Mutating a minibinder against a bacterial cupin domain

The target, a bacterial cupin domain: MKIDVLTPSCNLSTIRDGRGGIFTWVPPEPIVEFNLLVMHPGKVRGLHYHPHFVEYLLFIDGQGALVTKDDFDDPDCPEEFIHVSRGVCTRTPAGVMHTVYAVTTLTFVAMLTRQWDHCDPPLVQVEPLPHTLEEKR

The starting binder, 63 residues long: QDDFESLKQELRPLAFLLRRVKDEEFRKAIKEEFKKVVEKLGENPEGKKELGELSKFYEEVMR

Predicted complex (target, then binder):
Amino acid sequence: MKIDVLTPSCNLSTIRDGRGGIFTWVPPEPIVEFNLLVMHPGKVRGLHYHPHFVEYLLFIDGQGALVTKDDFDDPDCPEEFIHVSRGVCTRTPAGVMHTVYAVTTLTFVAMLTRQWDHCDPPLVQVEPLPHTLEEKR
Amino acid sequence: QDDFESLKQELRPLAFLLRRVKDEEFRKAIKEEFKKVVEKLGENPEGKKELGELSKFYEEVMR
Repeated sequence: MKIDVLTPSCNLSTIRDGRGGIFTWVPPEPIVEFNLLVMHPGKVRGLHYHPHFVEYLLFIDGQGALVTKDDFDDPDCPEEFIHVSRGVCTRTPAGVMHTVYAVTTLTFVAMLTRQWDHCDPPLVQVEPLPHTLEEKR
Repeated sequence: QDDFESLKQELRPLAFLLRRVKDEEFRKAIKEEFKKVVEKLGENPEGKKELGELSKFYEEVMR
């Protein structure tokens, strides 16, 4: 799977005491833009890839799925399902197709290695993943 | 707002996940949300008709 699930650092960055804790991720590349996203239950975002930047997602509340397929043109390539919830952090490389499904209200931060408005195009939309009920006109 | 079309649209992505996700803890979270949406649809006459068409699918998903 080309999407990485990142664990926080266990040393200086995992501090627990009576006030709570500090959980630290250290990206190997600069973050230059971040966004707060809120998705309502049952909503879907993505079916795309970003040709020009790496995207980190930090999930802060709710339940959802981050779905990817390493080769979306290959029918034999398996879909990969990452269960996302509070404290899950992911890294999506440039060019990797991904989709976010909200199971409950899902709140997360998207962090980009290049500014959205400086990328042309900022995303490329792929064909929708099949939703399982037969479509009615 | 809990309008009929919004609730119906919520079921399709949840059903997609339930057909493909294998992890039982994750499936449980999806099933819980699916049940909530179905219950809300059942509070509406149009929703009851739609649920009749989905009843077999619902039973298969929730097995």

The site is a patch of strands and loops, where the target's Tyr101, Phe81 and Val103 offer nonpolar surface, with Pro41, Gly42, Lys43 and Glu79 nearby. The binder meets it with its first two helices. Nothing here has been assayed: every structure and every effect on binding is a model's prediction. Each binder mutant is compared with the parent sequence, the best design up to that point.

Q: Do p.Pro13Ala and p.Val38Gln reduce the binder's predicted affinity?

A: No, predicted affinity increases. Pro13 touches the target's Gly42, Val44 and Tyr101; alanine keeps only Tyr101. The binder's Glu10 gains a salt bridge to target Lys43, and its Phe16 reaches Glu79, while its Leu17 leaves Ala65. Removing proline may relax the first helix, but position 38, away from the interface, could also contribute. Both mutations are kept.

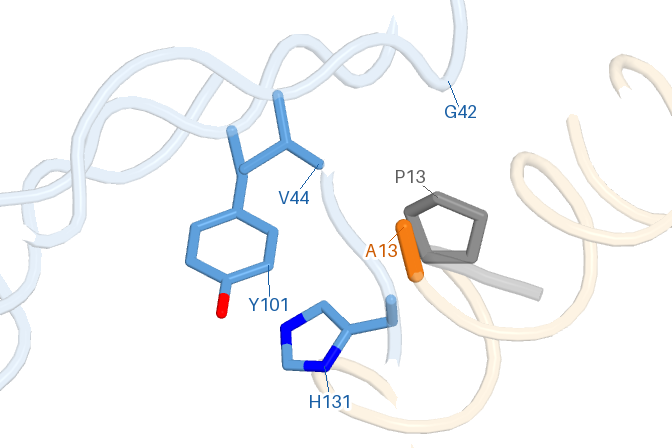
Binder p.Pro13Ala, old side chain gray and new orange, with target Gly42, Val44, Tyr101 and His131 in blue. Dashes in these pictures mark polar contacts in a single prediction; a bond that most other predictions lack is treated as absent in the text.

Q: Could p.Leu17Val cost the binder some of its modelled grip?

A: No, the modelled grip tightens. Valine retains leucine's contacts with target Phe81 and Tyr101 and adds Ala65. The binder's Phe16 shifts from Glu79 and Phe81 to Phe72, and its Gln9 reaches Leu133. The shorter side chain perhaps seats the helix better. Val17 joins the parent sequence.

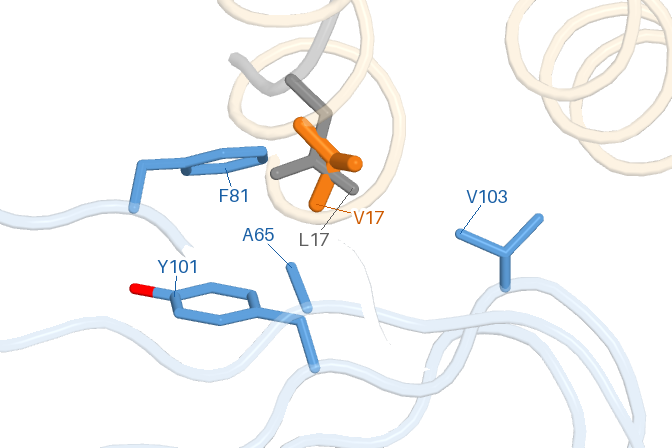
Binder p.Leu17Val with target Ala65, Phe81, Tyr101 and Val103.

Q: Suppose p.Glu10Lys and p.Phe26Trp were present. Would we expect a poorer binder?

A: Yes, a far poorer one is predicted, with no reliable pose. Lysine would put a positive charge beside target Lys43, glutamate's salt-bridge partner. Tryptophan might crowd target Gln63 and His83, where Phe26 rests. Either could be responsible, and neither stays.

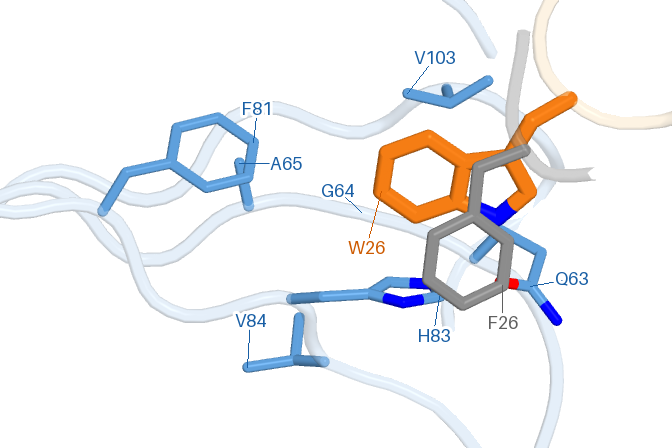
Binder p.Phe26Trp amid target residues including Gln63, Phe81 and His83.

Q: If we swap in p.Val17Ile and p.Glu33Leu, is the binder predicted to hold on differently?

A: Yes, its predicted hold weakens. Ile17 keeps target Phe81 and Tyr101 but loses Ala65, while Leu33 touches Pro41 and Val103 just as glutamate does. The binder's Leu14 leaves Gly42 and Val103, and its Gln9 leaves Leu133. Extra bulk at 17 may lift the helix, though the mutations cannot be separated. Both are dropped.

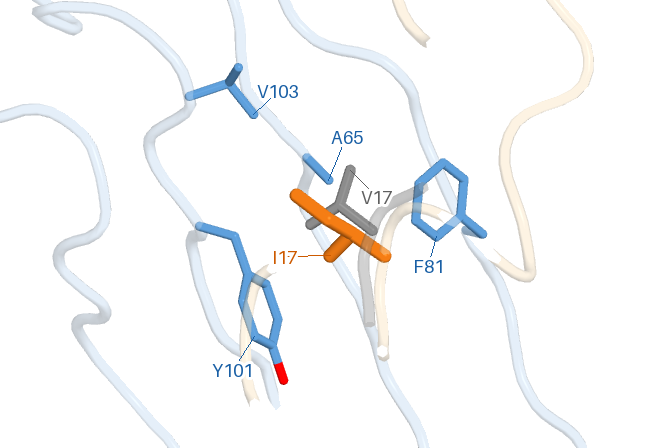
Binder p.Val17Ile with target Ala65, Phe81, Tyr101 and Val103.

Q: What are p.Glu10Asn and p.Arg20Ser expected to do to binding?

A: They are predicted to diminish it greatly, and the model cannot place the binder with confidence. In the parent, Glu10 pairs with target Lys43, while Arg20 pairs with target Glu79 and lies against Phe81. Neutral replacements can form neither salt bridge, a plausible cause. The parent stands.

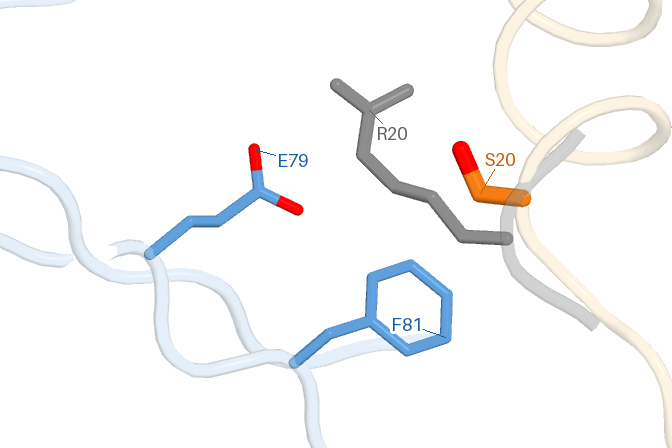
Binder p.Arg20Ser, overlaid on the parent's pose, with target Glu79 and Phe81.

Q: True or false: the model says p.Glu33Gln and p.Val61Ile favor binding.

A: False; it says they disfavor binding. Gln33 preserves the contacts with target Pro41 and Val103, and position 61 has no lasting contact either way. The binder's Phe26 gains Phe81, but its Gln9 loses Leu133 and its Leu14 loses Gly42. These shifts offer no clear explanation. Neither mutation is retained.

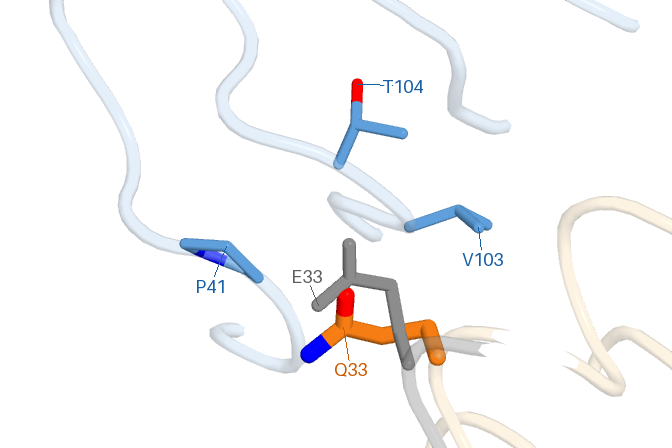
Binder p.Glu33Gln with target Pro41, Val103 and Thr104.

Q: Do p.Glu10His and p.Glu33Leu lower the computed affinity?

A: Yes, computed affinity falls sharply, and no dependable pose emerges. Histidine cannot supply Glu10's negative charge to target Lys43. Leu33 has already appeared in a mutant that stayed docked against Pro41 and Val103, so suspicion leans toward position 10. We discard both.

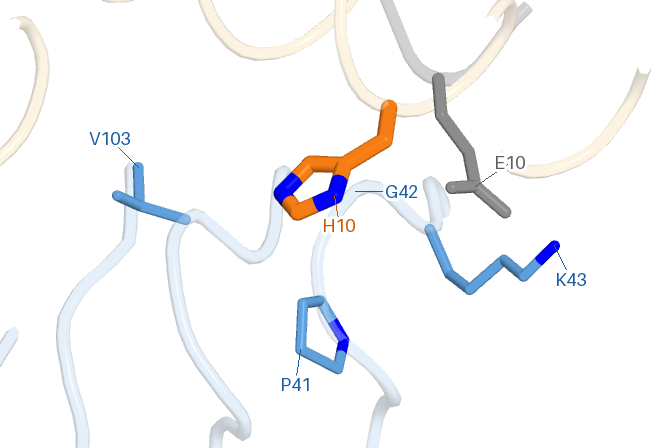
Binder p.Glu10His with target Pro41, Gly42, Lys43 and Val103.

Q: Could p.Ala13Lys loosen the predicted grip?

A: Yes, the predicted grip loosens drastically, leaving the pose uncertain. Ala13 sits against target Tyr101, where a long, charged side chain probably finds too little room and too little water. Alanine stays.

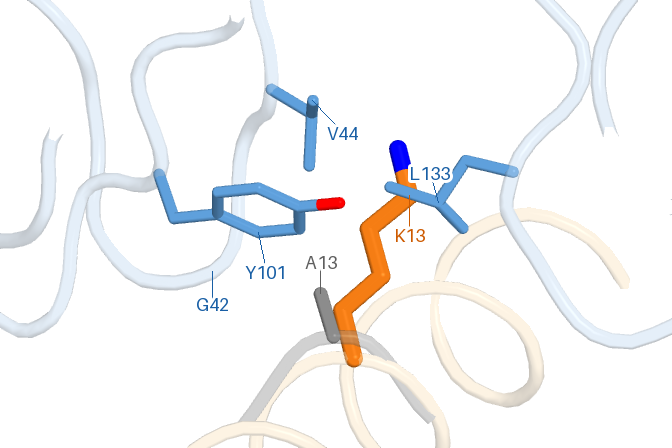
Binder p.Ala13Lys, overlaid on the parent's pose, with target Gly42, Val44, Tyr101 and Leu133.

Q: Suppose p.Glu10Asp were present. Would the model call this a poorer binder?

A: Yes, a much poorer one, which it cannot dock convincingly. Aspartate keeps the charge but is one carbon shorter. In this particular parent, that may make it harder to rest on target Gly42 while pairing with Lys43. Glutamate remains.

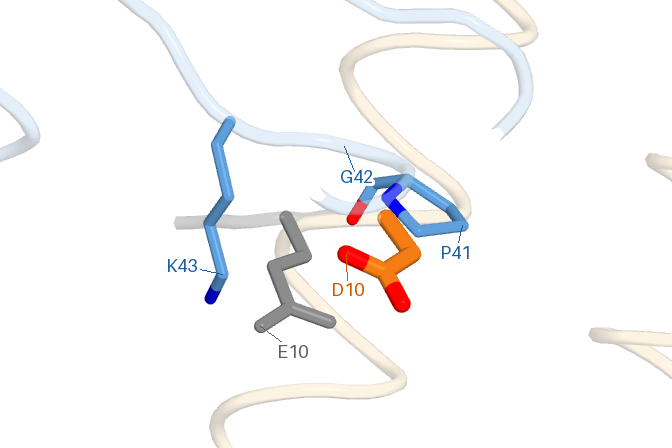
Binder p.Glu10Asp with target Pro41, Gly42 and Lys43.

Q: If we swap in p.Asp2Gln and p.Ala29Leu, does the modelled hold change?

A: Yes, the binder is predicted to hold on better. Ala29 only grazes target Val103, whereas leucine settles against Gln63, Val103 and Thr104, apparently filling spare space beside the second helix. Gln2 just brushes target Lys43, which Asp2 does not steadily reach. Leucine looks the likelier contributor, but is not tested alone. Both enter the parent sequence.

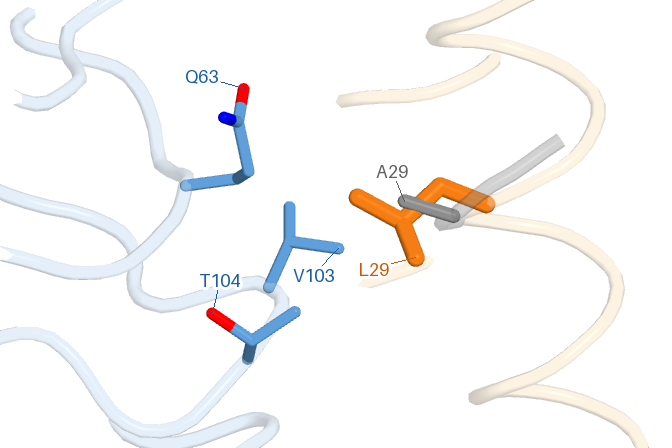
Binder p.Ala29Leu with target Gln63, Val103 and Thr104.

Q: What does the model expect p.Glu10Asp and p.Glu33Gln to do to binding?

A: It expects them to diminish it. In this new background Asp10 does form the salt bridge to target Lys43 and touches Gly42, so aspartate is not inherently too short. Gln33 still meets Val103, while the binder's Phe16 loses target Phe72. The cause is unclear, and the parent is unchanged.

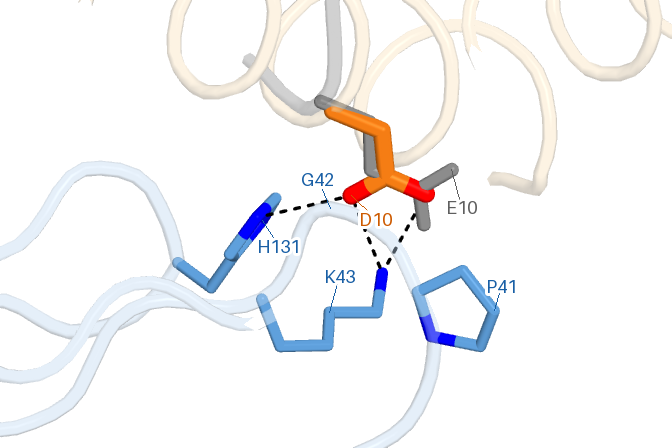
Binder p.Glu10Asp with target Pro41, Gly42, Lys43 and His131.

Q: True or false: p.Arg19Glu and p.Glu33Gln are predicted to favor binding.

A: False; they are predicted to disfavor it. Residue 33 trades target Val103 for Pro41, and residue 19 has no persistent target contact with either charge. The contacts do not settle which mutation matters. Both are set aside.

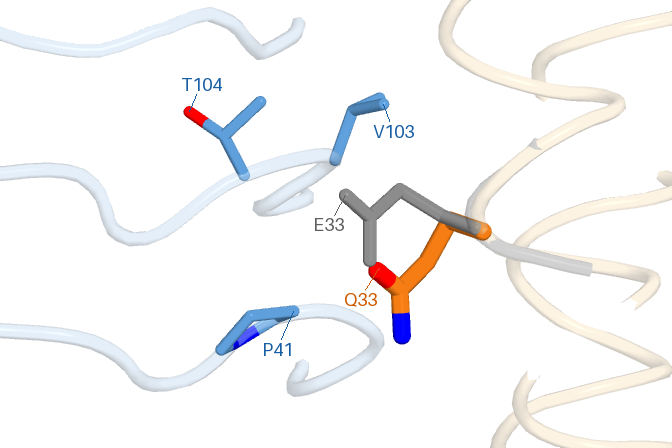
Binder p.Glu33Gln with target Pro41, Val103 and Thr104.

Q: Do p.Val21Ala and p.Gly52Ala reduce the modelled affinity?

A: No, modelled affinity rises. Val21, in a binder loop, lies against target Phe81, which alanine scarcely reaches. Position 52, in the third helix, stays clear of the target. New contacts thus do not explain the gain; alanine may steady that helix better than flexible glycine, or ease the loop's fit. Both are carried forward.

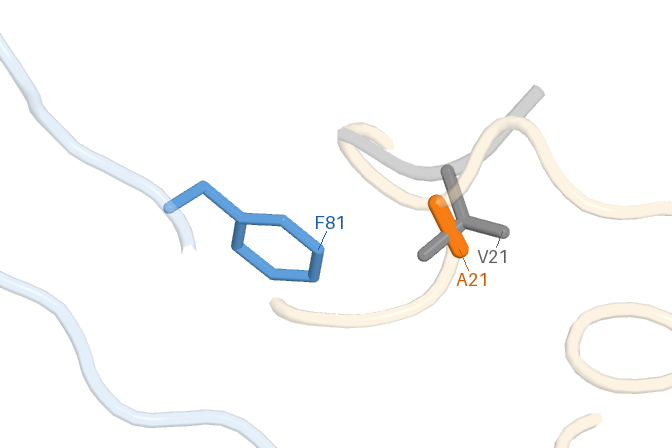
Binder p.Val21Ala beside target Phe81.

Q: Could p.Phe16Ser and p.Ala21Leu cost some of the predicted grip?

A: Yes, the predicted loss is severe, and no trustworthy pose remains. Phe16 nestles among target Val67, Phe72, Tyr101, Leu129 and His131, a largely hydrophobic pocket that small, polar serine could hardly fill. Leucine might also crowd target Phe81, which Ala21 only skims. Neither is kept.

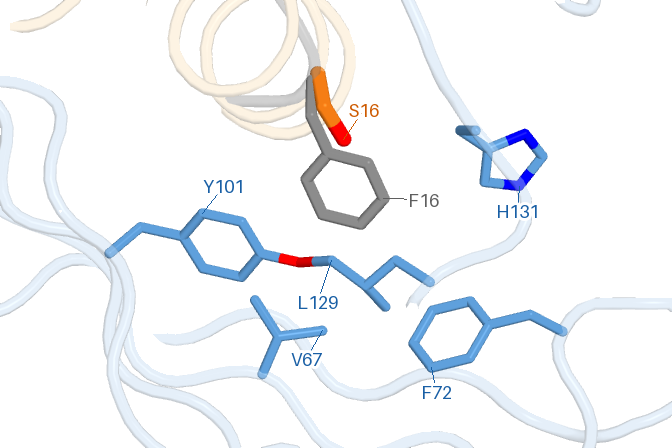
Binder p.Phe16Ser, overlaid on the parent's pose, with target Val67, Phe72, Tyr101, Leu129 and His131.

Q: Suppose p.Glu33Gln and p.Lys56Glu were present. Would a poorer binder be predicted?

A: No, the prediction is about as good as before. Residue 33 again moves from target Val103 to Pro41, so that shift need not be costly. Position 56 makes no steady target contact before or after. We keep the parent.

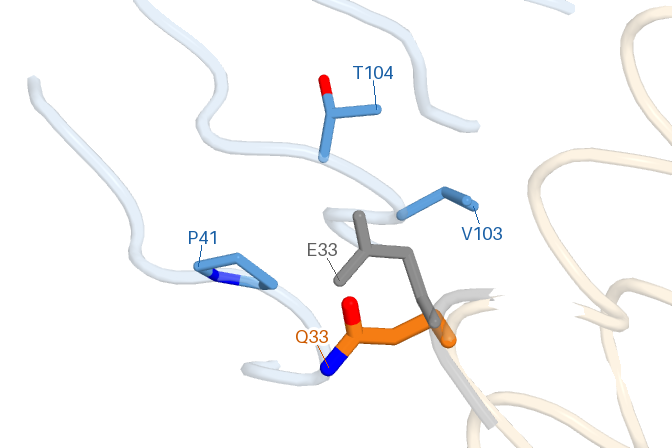
Binder p.Glu33Gln with target Pro41, Val103 and Thr104.

Q: If we swap in p.Glu10Asp and p.Asn44Ser, does the computed hold differ?

A: Not really; the computed hold is much the same. Asp10 reproduces glutamate's contacts with target Gly42 and Lys43, salt bridge included, and the binder's loop residue 44 stays off the interface. Tolerance of aspartate seems to depend on the rest of the binder. The parent stays.

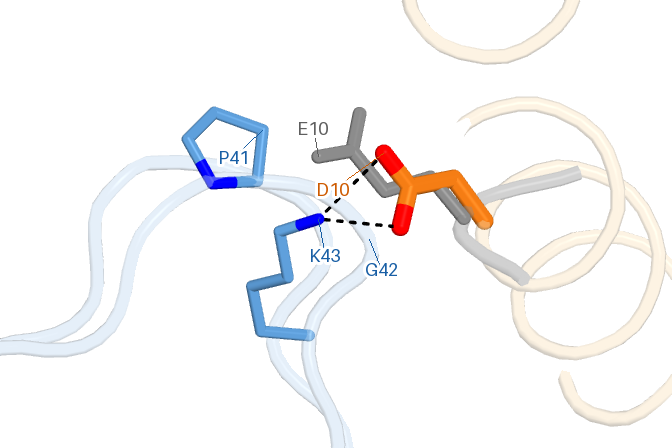
Binder p.Glu10Asp with target Pro41, Gly42 and Lys43.

Q: What are p.Lys8Gln and p.Glu50Val predicted to do to binding?

A: Next to nothing, by the model's account. Neither position holds a steady target contact before or after, which probably explains why their charges can go. The mutant is not adopted.

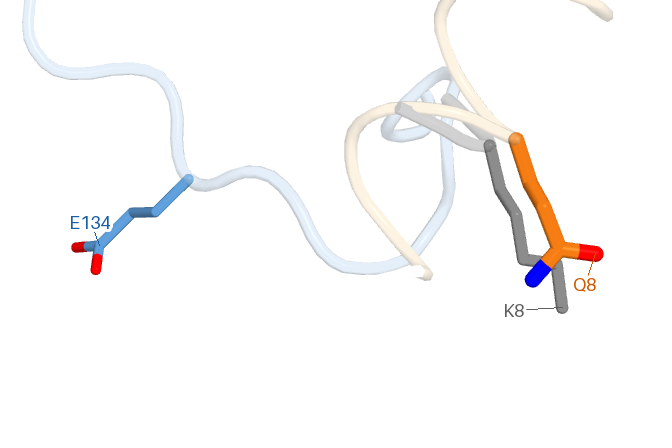
Binder p.Lys8Gln with target Glu134.

Q: True or false: p.Glu25Asp is expected to favor binding.

A: False; predicted binding is essentially unaffected. The mutation shortens an acidic side chain on the second helix, and neither version engages the target. Glu25 stays.

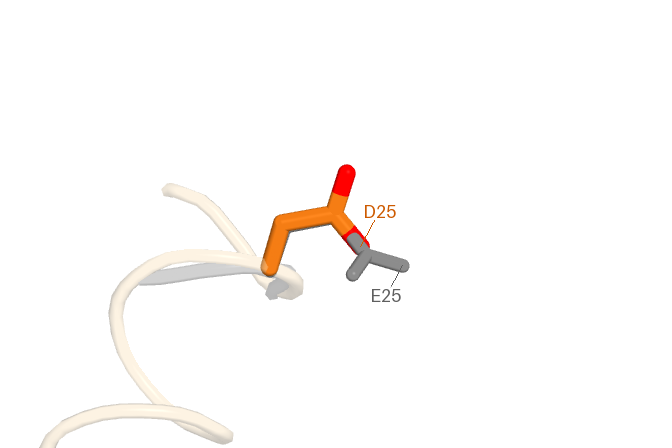
Binder p.Glu25Asp, with no target residue near enough to draw.

The best design overall carries p.Asp2Gln, p.Pro13Ala, p.Leu17Val, p.Val21Ala, p.Ala29Leu, p.Val38Gln and p.Gly52Ala. It is predicted to bind far better than the starting binder, with a confidently modelled interface.

Its sequence: QQDFESLKQELRALAFVLRRAKDEEFRKLIKEEFKKVQEKLGENPEGKKELAELSKFYEEVMR

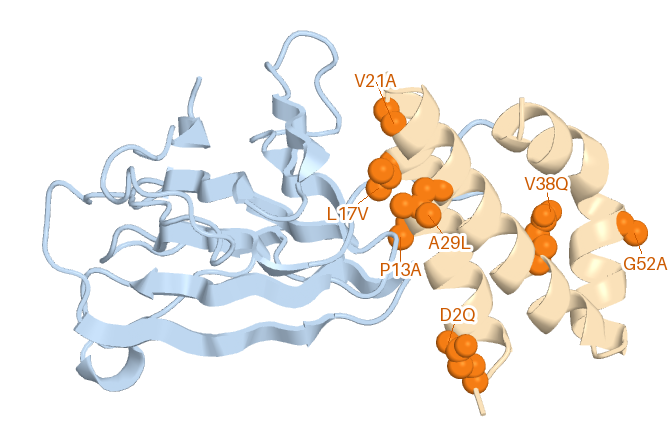
The final complex, target pale blue and binder pale orange, with side chains that differ from the start as orange spheres.

So what does this target want? Along the binder's first helix, the predictions favor a small residue at 13 against target Tyr101, an aromatic ring at 16 in the pocket by Phe72, and compact valine at 17 against Phe81 and Tyr101. Salt bridges flank this core, from binder Glu10 to target Lys43 and from binder Arg20 to target Glu79. Binder Ser6 adds a hydrogen bond to Lys43.

The favored design also lays its Leu14, Phe26, Leu29 and Ile30 over the target surface around Val103, Gln63 and Thr104, and rests its Leu54 on target Arg137. Replacing binder Glu33 brings no predicted gain in any combination tried.

The predictions argue against lysine at 13 and, less firmly because these come paired with other mutations, against losing the acid at 10, shrinking Phe16 or Arg20, or adding bulk at 17, 21 or 26. At 10, they favor glutamate as the safer acid, since aspartate's showing varies with the surrounding sequence.